Substitutions in an antibody Fv modelled against a lipoyl-binding domain

The target was a bacterial lipoyl-binding domain-containing protein: MSVKVKSEVVGSVWKCECETGQTVGEGDVLFIIESMKMEIPVEATHAGTVSEVLVKEGESIAEGQLLAVVDPA

The starting Fv, with VH and VL each numbered sequentially, was: VH: EVQLVQSGAEVKKPGESLKISCKGSGYTSTNAAVGWVRQMPGKGLEWMGIISTTASFIRYSPSFQGQVTISADKSITTAYLQWSSLKASDTAMYYCARLEEEGDKIILHWGQGTLVTVSS VL: DIVMTQTPLSSPVTLGQPASISCRSSQSVVDKDGTDDLYWLQQRPGQPPRLLIYEASNRASGVPDRFSGSGAGTDFTLKISRVEAEDVGVYYCMQILHLPWTFGGGTKVEIK

Here is the predicted structure of the unmutated complex.
């Protein structure tokens, strides 16, 4: 059952801290979104393997936009 | 026109709880953040902390971490500042300040202030 | 934390004469897009702060053109070309590039 990783804020991707095929744990930072001069981490909610990364550093992000997909362990 | 309306002045005793509010209206953007700023009598401005308007991100000044709670109700665009146990040293004016993105610019709006007086 | 240092602490000015306020930051307040995240605020007696200048040099809506901001990086200036009675108050610089927001200590402008 895939877990969708979404942004809760409008902003831009400042850093992408994950890549396809990477094993991640719960709480690992996958992205940092810049919004309103704040650096907002987007963390994995479940341990697993990143199956897709859908955004690039510098990309503008809408609220609710899908950033990555994680397949749980 | 963006407006920030804060809750009214409060007179409290040490040890009492308090929650004050900052309600915004007239936004040109949904992407914003609300900061809280203290001004002690006759003193300058001190940043207390900030919350995104989605309430997904909160940061406190180290001086205020654990001393206050910042929260928001994103459905009505109201931010809150609250104390579980007030001290006399909390007597001050408290401002909310909203950062708002307008096109490629970041604009700052201020509430009218809430005077909190804490005395025995 | 970025320390903001304002001078002078007090600026008594004759009506119609200019005033100049300096703000220096302990480190650059330039964002990665080249924008100076430096803001100027006016606080009239008994009133909340009011935005005067955003991003170092841009006047906020409704701010008279006698107010101008200049500078870049770490060294910024607010000028009032001809001080009016309504300009009495305390002026603050602030930076928003990094949390915590930090403010200058304030400059009191008053009529002598």
């Amino acid at each position: 059952m895939s877990v969708k990783v979404k942004s809760e804020v409008v902003g831009s991707v400042w850093k992408c801290e994950c890549e396809t095929g990477q094993t991640v744990g719960e709480g690992d930072v996958l992205f940092i979104i810049e919004s309103m001069k704040m650096e907002i981490p987007v963390e994995a909610t479940h341990a697993g393997t990143v199956s897709e990364v859908l955004v690039k550093e510098g990309e503008s992000i809408a609220e609710g936009q899908l950033l990555a997909v994680v397949d749980p362990a | 026109e963006v407006q920030l309306v804060q809750s009214g002045a409060e007179v409290k005793k040490p040890g009492e709880s308090l929650k004050i509010s900052c309600k915004g209206s007239g936004y040109t953007s949904t992407n914003a953040a609300v900061g809280w700023v203290r001004q002690m009598p006759g003193k300058g401005l001190e940043w207390m902390g900030i919350i995104s308007t989605t309430a997904s991100f909160i940061r406190y000044s180290p001086s205020f971490q654990g001393q206050v709670t910042i929260s928001a109700d994103k459905s009505i665009t109201t931010a809150y500042l609250q104390w579980s146990s007030l001290k006399a040293s909390d007597t001050a004016m408290y401002y909310c300040a909203r950062l708002e993105e307008e096109g490629d610019k970041i604009i700052l709006h201020w509430g009218q202030g809430t005077l909190v007086t804490v005395s025995s | 934390d970025i320390v903001m240092t304002q001078t002078p602490l007090s600026s008594p000015v004759t009506l119609g004469q200019p005033a100049s306020i300096s703000c220096r930051s302990s480190q650059s307040v330039v964002d990665k897009d080249g924008t100076d995240d430096l803001y100027w605020l006016q606080q009239r007696p008994g009133q909340p702060p009011r935005l005067l200048i955003y991003e170092a040099s841009n006047r906020a809506s409704g701010v008279p053109d006698r107010f101008s901001g200049s500078g870049a990086g770490t060294d910024f200036t607010l000028k009032i070309s001809r001080v009016e009675a309504e300009d009495v108050g305390v002026y603050y610089c602030m930076q928003i590039l990094h949390l915590p927001w930090t403010f200058g200590g304030g400059t009191k402008v008053e009529i002598k």

All structures and effects described here were predicted by computation and remain unverified by experiment.

The first step combined VH T54Y and E100V. Thr54 grazed target Glu8, Val9 and Glu63, and Glu100 grazed target Met36. Relative to the parent sequence, meaning the best design so far, the pair seemed to leave predicted complex formation unaffected and was not kept. Tyr54 rested against target Glu63, while Val100 stayed peripheral.

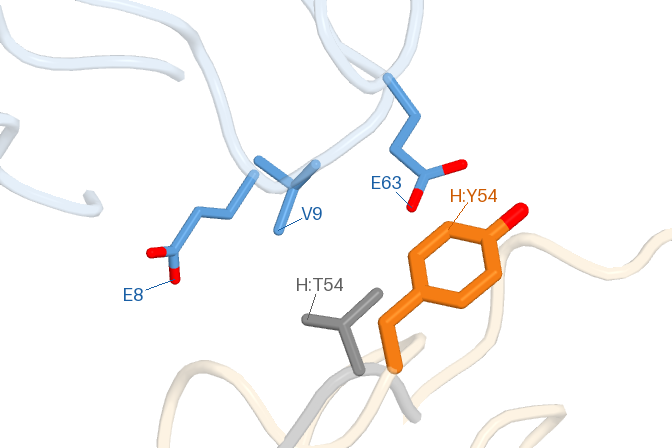
VH T54Y near target Glu8, Val9 and Glu63, with the old side chain gray, the new one orange and target residues blue. These views use one predicted model apiece and draw its polar contacts as dashes; the description keeps to bonds found in a majority of the models.

Next, VH L99F enlarged a leucine that only brushed target Met36. Predicted binding was worse than that of the parent sequence. The phenylalanine could not be placed reliably, so the contacts offered no explanation.

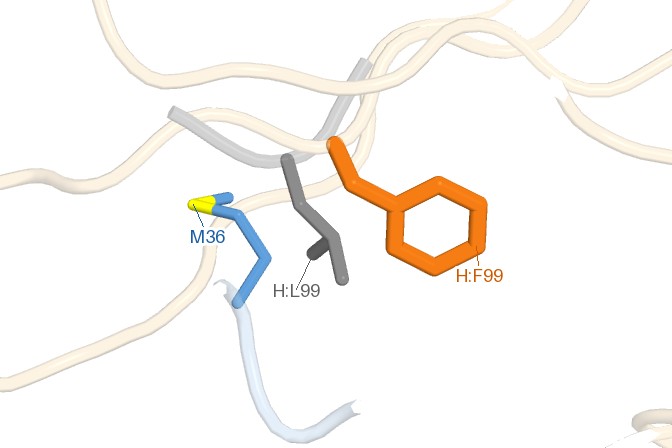
VH L99F beside target Met36.

The third step paired VH N31Y with VL T35D. Asn31 lay against target Val10 and Met36, hydrogen-bonding to the target's Val10 backbone and Ser35, while Thr35 had no lasting contact. This variant was predicted to engage the target far more strongly and became the parent sequence. Tyr31 kept the backbone bond and the packing, and Asp35 formed a salt bridge with target Lys37. The pose also shifted, bringing VH Thr54 onto target Glu63. A broader packing surface and the new charge pair may both have helped, but their effects were not separated.

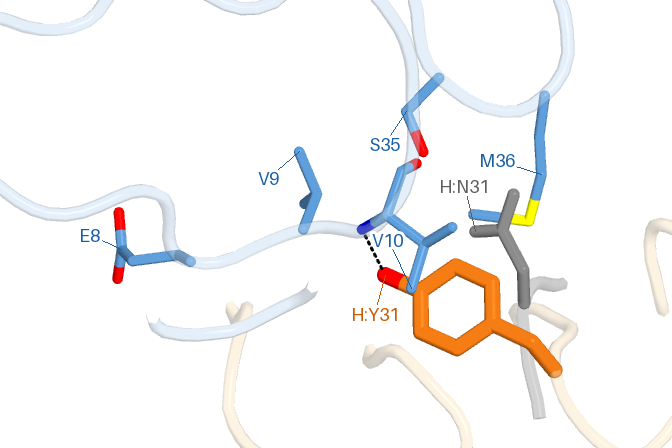
VH N31Y among target Val9, Val10, Ser35 and Met36.

VH A33F then replaced an alanine that touched target Met36. Relative to the parent sequence, it seemed to favor complex formation in the model, and it was carried forward. The ring reached target Val9, Ser35, Met36 and Met38, probably covering a largely nonpolar patch too wide for a methyl group.

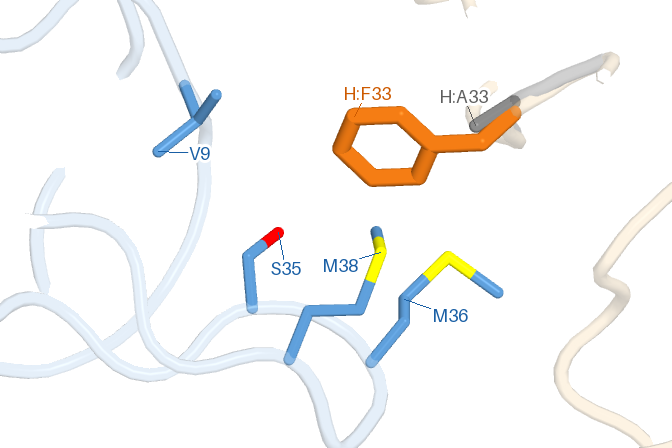
VH A33F with target Val9, Ser35, Met36 and Met38.

VH S56K and F57R followed. Ser56 hydrogen-bonded to target Glu63, and Phe57 lay across target Glu8, Val9 and Ile40. Computed binding was far worse than that of the parent sequence. Lys56 lost the hydrogen bond, Arg57 scarcely reached target Glu8, and VH Arg59 lost its salt bridge to that glutamate. Despite the acidic surroundings, the added positive charges apparently sacrificed good contacts without forming salt bridges of their own.

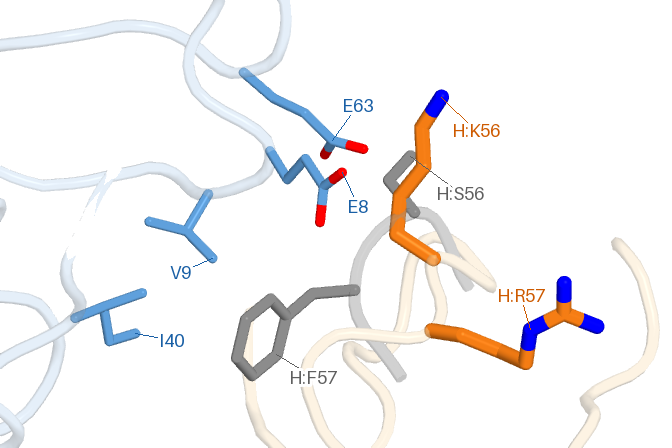
VH S56K and F57R near target Glu8, Val9, Ile40 and Glu63.

VH F57I changed that same phenylalanine alone. The variant was predicted to engage the target less strongly than the parent sequence did. Ile57 still met target Glu8 and Val9 but missed Ile40, suggesting that this position needed reach as well as nonpolar character.

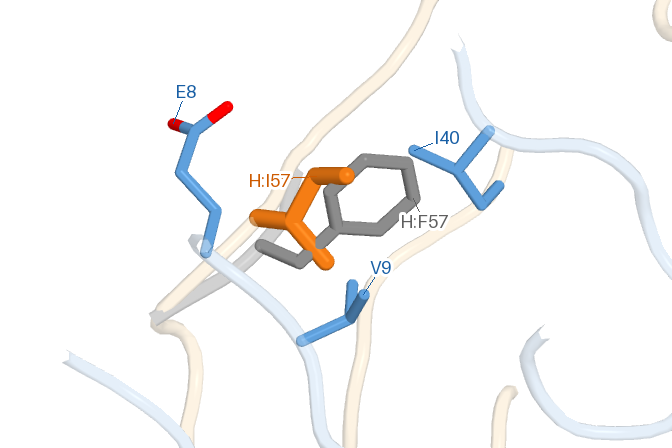
VH F57I with target Glu8, Val9 and Ile40.

The seventh step joined VH Y31N and I106D. Tyr31 bonded to the target's Val10 backbone, and Ile106 lay against target Met36 and Lys37. The pair seemed to disfavor modelled complex formation. Asn31 touched only target Met36, and Asp106 made no stable contact, so either loss could have contributed.

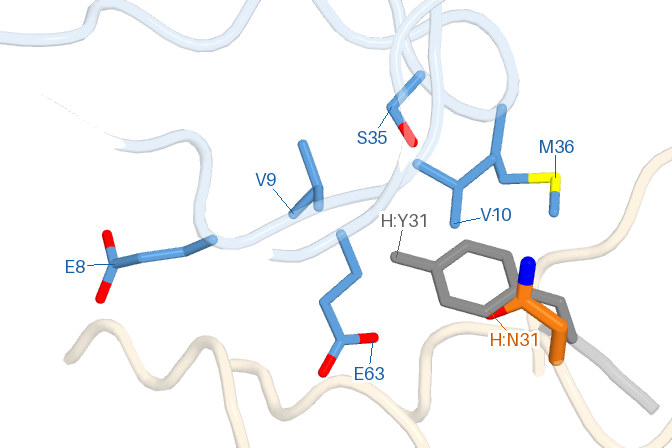
VH Y31N near target Val9, Val10, Ser35 and Met36.

VH Y31W and I106V altered the same positions, alongside VL D35Y and W101S. Asp35 paired with target Lys37, and Trp101 grazed target Met38. Expected binding was worse than that of the parent sequence. Val106 preserved its packing, but Trp31 packed without the backbone bond, Tyr35 gave up the salt bridge and Ser101 lost contact. The missing polar interactions were a plausible cause.

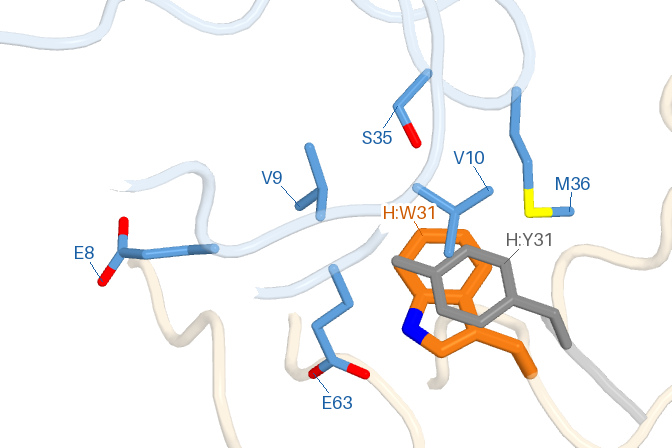
VH Y31W near target Val9, Val10, Ser35 and Met36.

VH Y31H, I50Y and E100M came with VL I96F. Tyr31 held target Val10, both isoleucines touched target Met38, and Glu100 skirted target Met36. This variant was predicted to engage the target far less strongly. Tyr50 and Phe96 still reached target Met38 and Met100 stayed peripheral, but His31 lost the backbone bond and VH Arg59 lost its salt bridge. Bulkier rings around target Met38 may have disturbed the fit.

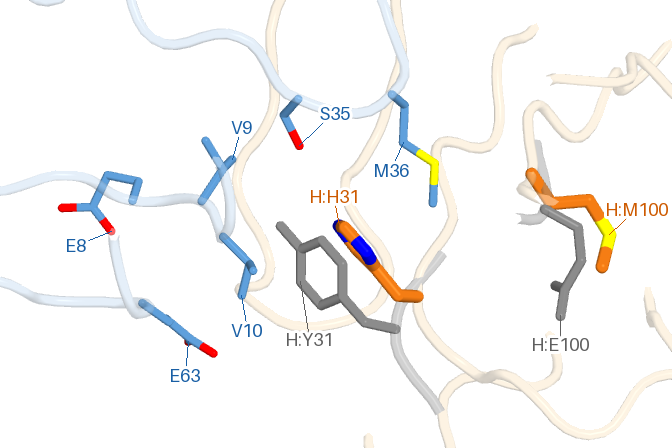
VH Y31H and E100M near target Val10, Ser35 and Met36.

The tenth step made VL D31T, D37N, I96L and H98K. Asp31 formed a salt bridge with target Lys37, which Asp37 only brushed, while Ile96 touched target Met38 and His98 touched target Glu39. The set seemed to favor predicted complex formation and became the parent sequence. Thr31 packed against target Lys37, Asn37 bonded to its backbone, and VH Asp104 and VL Glu55 gained contacts with it. Leu96 made only light contact, while Lys98 formed a salt bridge with target Glu39. Better charge matching was a possible reason, although no substitution was tested alone.

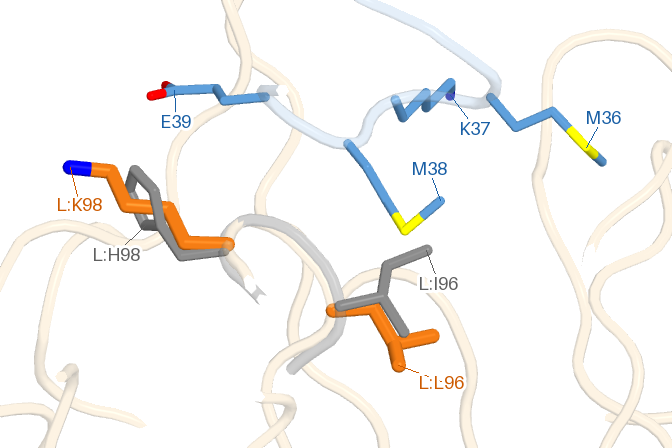
VL I96L and H98K with target Lys37, Met38 and Glu39.

VH I50V, T54R and F57M were then combined with VL E55K. On the target, Ile50 touched Met38, Thr54 bonded to Glu63, Phe57 covered Glu8, Val9 and Ile40, and Glu55 paired with Lys37. Predicted binding was worse than that of the parent sequence. Arg54 gained a salt bridge to target Glu63 and Met57 kept the ring's partners, but Val50 and Lys55 lost contact. Shortening the isoleucine and reversing a charge beside target Lys37 may have outweighed any gain.

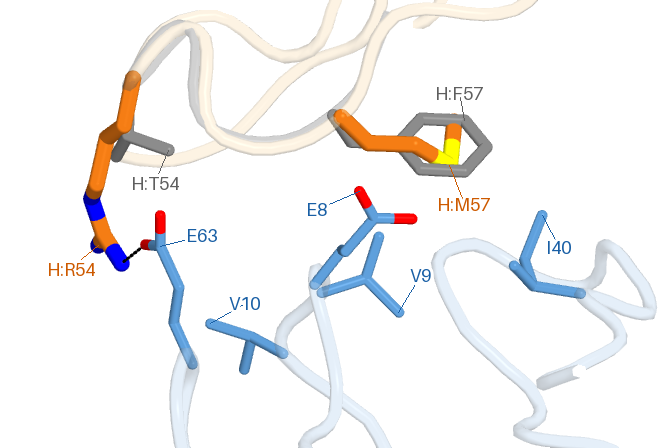
VH T54R and F57M near target Glu8, Val9, Ile40 and Glu63.

The twelfth step made VH T54Y, S56N and I106D with VL D35Q. Thr54 and Ser56 bonded to target Glu63, Ile106 touched target Met36 and Lys37, and Asp35 paired with that lysine. The variant engaged the target less strongly in the model. Asn56 kept its hydrogen bond, but Tyr54 did not. Asp106 gained a salt bridge to target Lys37, while Gln35 only hydrogen-bonded to it. Placing a charge against nonpolar target Met36 may have been costly.

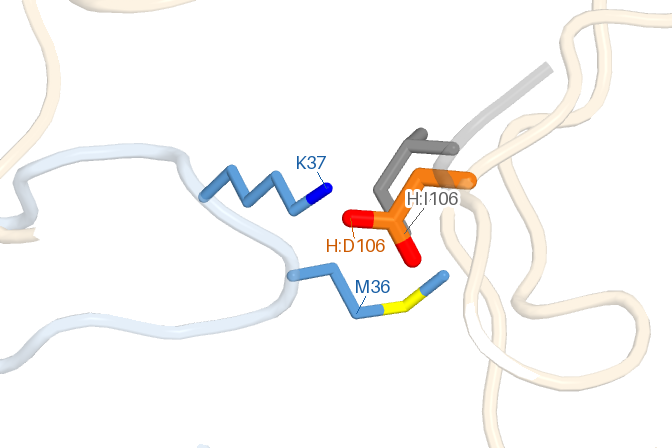
VH I106D beside target Met36 and Lys37.

VH Y31N and I106D were tried again, with VL K32R and L96Q. Tyr31 and Ile106 had their earlier partners, Lys32 lay against target Trp14 and Glu34, and Leu96 grazed target Lys37 and Met38. The set seemed to disfavor computed complex formation. Arg32 added a hydrogen bond to target Ser12 and a salt bridge to target Glu34, and Gln96 remained marginal. These gains apparently could not compensate, as Asn31 lost the backbone bond and Asp106 packed without pairing its charge.

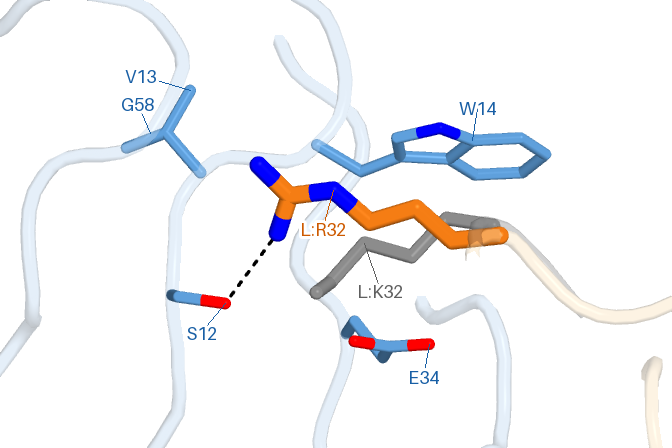
VL K32R near target Ser12, Trp14 and Glu34.

Next came VH F33Y and I106M with VL K32R and D35T. Phe33 covered the patch around target Met36, Ile106 and Asp35 contacted target Lys37, and Lys32 met target Trp14 and Glu34. Predicted binding was on par with that of the parent sequence, which was retained. Tyr33 and Met106 preserved the packing, Tyr33 bonded to target Ser35, and Arg32 added polar contacts. Thr35 lost the salt bridge to target Lys37, but VL Asp33 formed one, perhaps compensating.

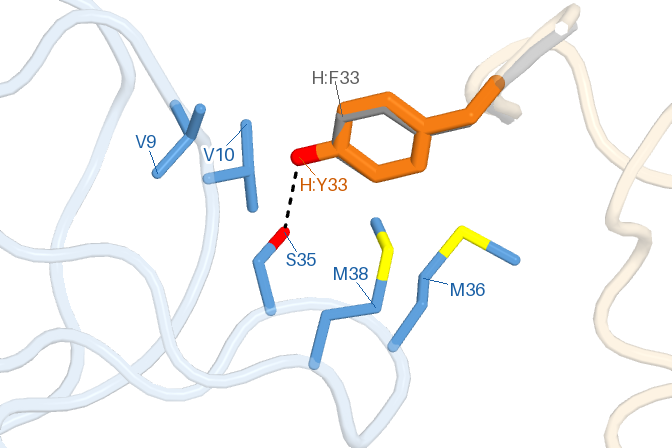
VH F33Y with target Val9, Ser35, Met36 and Met38.

The fifteenth step combined VH Y31N, T54G and I106E with VL N37D. Tyr31, Thr54 and Asn37 hydrogen-bonded to target Val10, Glu63 and Lys37 respectively, and Ile106 touched target Met36 and Lys37. The variant was predicted to engage the target less strongly. Those hydrogen bonds disappeared, and a salt bridge from Glu106 to target Lys37 apparently did not make up for them.

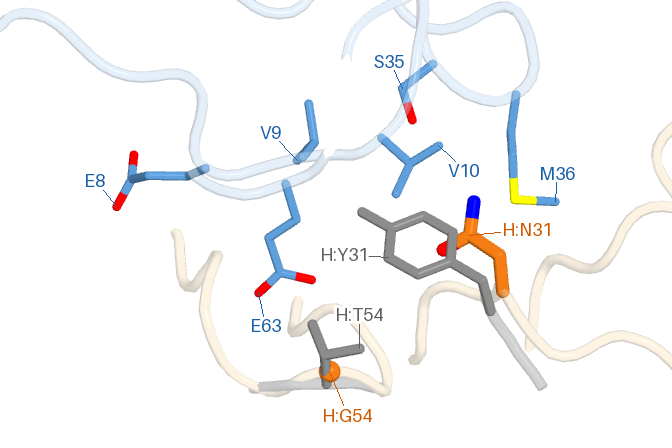
VH Y31N and T54G near target Val10, Met36 and Glu63.

VL K32R and N37D were then made as a pair, replacing the lysine beside target Trp14 and Glu34 and the asparagine bonded to target Lys37. They seemed to leave modelled complex formation unaffected and were not kept. Arg32 touched only target Trp14, and Asp37 lost the backbone bond, suggesting that this bond was dispensable.

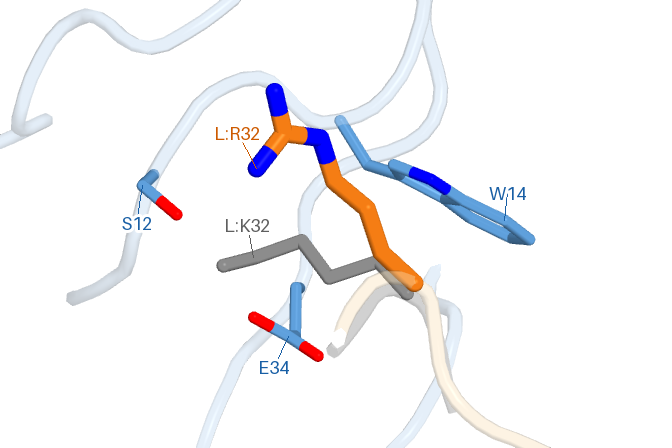
VL K32R with target Ser12, Trp14 and Glu34.

The same pair was joined by VH F33A and VL K98H, replacing the ring on the nonpolar patch and the lysine paired with target Glu39. Expected binding was worse than that of the parent sequence. Ala33 reached only target Met36, and His98 lacked the salt bridge. Because the pair alone had been neutral, one or both added substitutions probably caused the decline.

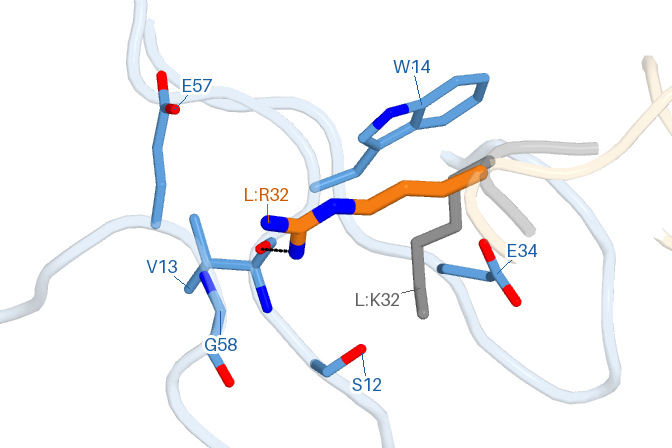
VL K32R near target Ser12, Val13, Trp14 and Glu34.

VH T54S trimmed a threonine that packed against and hydrogen-bonded to target Glu63. The variant was predicted to engage the target about as strongly as the parent sequence did, and was not adopted. Ser54 kept the bond without the packing, so the methyl group probably added little.

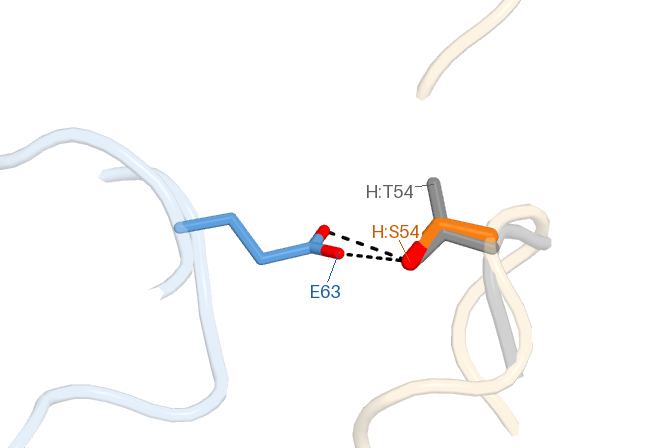
VH T54S beside target Glu63.

The best design came from the tenth step and carried VH N31Y and A33F with VL D31T, T35D, D37N, I96L and H98K. Its interface was modelled with confidence, and its predicted binding was far better than that of the start: VH: EVQLVQSGAEVKKPGESLKISCKGSGYTSTYAFVGWVRQMPGKGLEWMGIISTTASFIRYSPSFQGQVTISADKSITTAYLQWSSLKASDTAMYYCARLEEEGDKIILHWGQGTLVTVSS VL: DIVMTQTPLSSPVTLGQPASISCRSSQSVVTKDGDDNLYWLQQRPGQPPRLLIYEASNRASGVPDRFSGSGAGTDFTLKISRVEAEDVGVYYCMQLLKLPWTFGGGTKVEIK

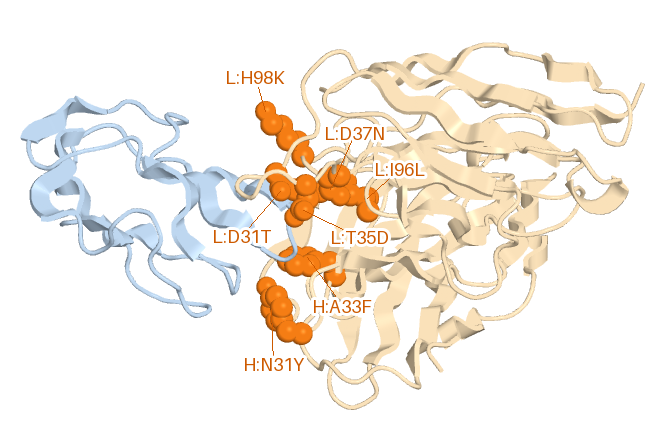
The final complex, with the target pale blue, the binder pale orange and side chains that differ from the start as orange spheres.

Overall, the predictions favored an aromatic ring at VH 33 over target Val9, Met36 and Met38, and phenylalanine at VH 57 reaching target Ile40, both supported by single substitutions. Combined substitutions pointed to tyrosine at VH 31 for the target's Val10 backbone, nonpolar side chains at VH 50 and 106 for its methionines, and small hydrogen-bonding residues at VH 54 and 56 for its Glu63. They also favored acidic residues at VL 35 and 55 around target Lys37, and lysine at VL 98 opposite target Glu39.

The predictions disfavored phenylalanine at VH 99, along with combinations that put an acid at VH 106, positive charges at VH 56 and 57, or larger rings at VH 50 and VL 96. An extra salt bridge brought no predicted benefit in variants that also gave up established contacts in VH.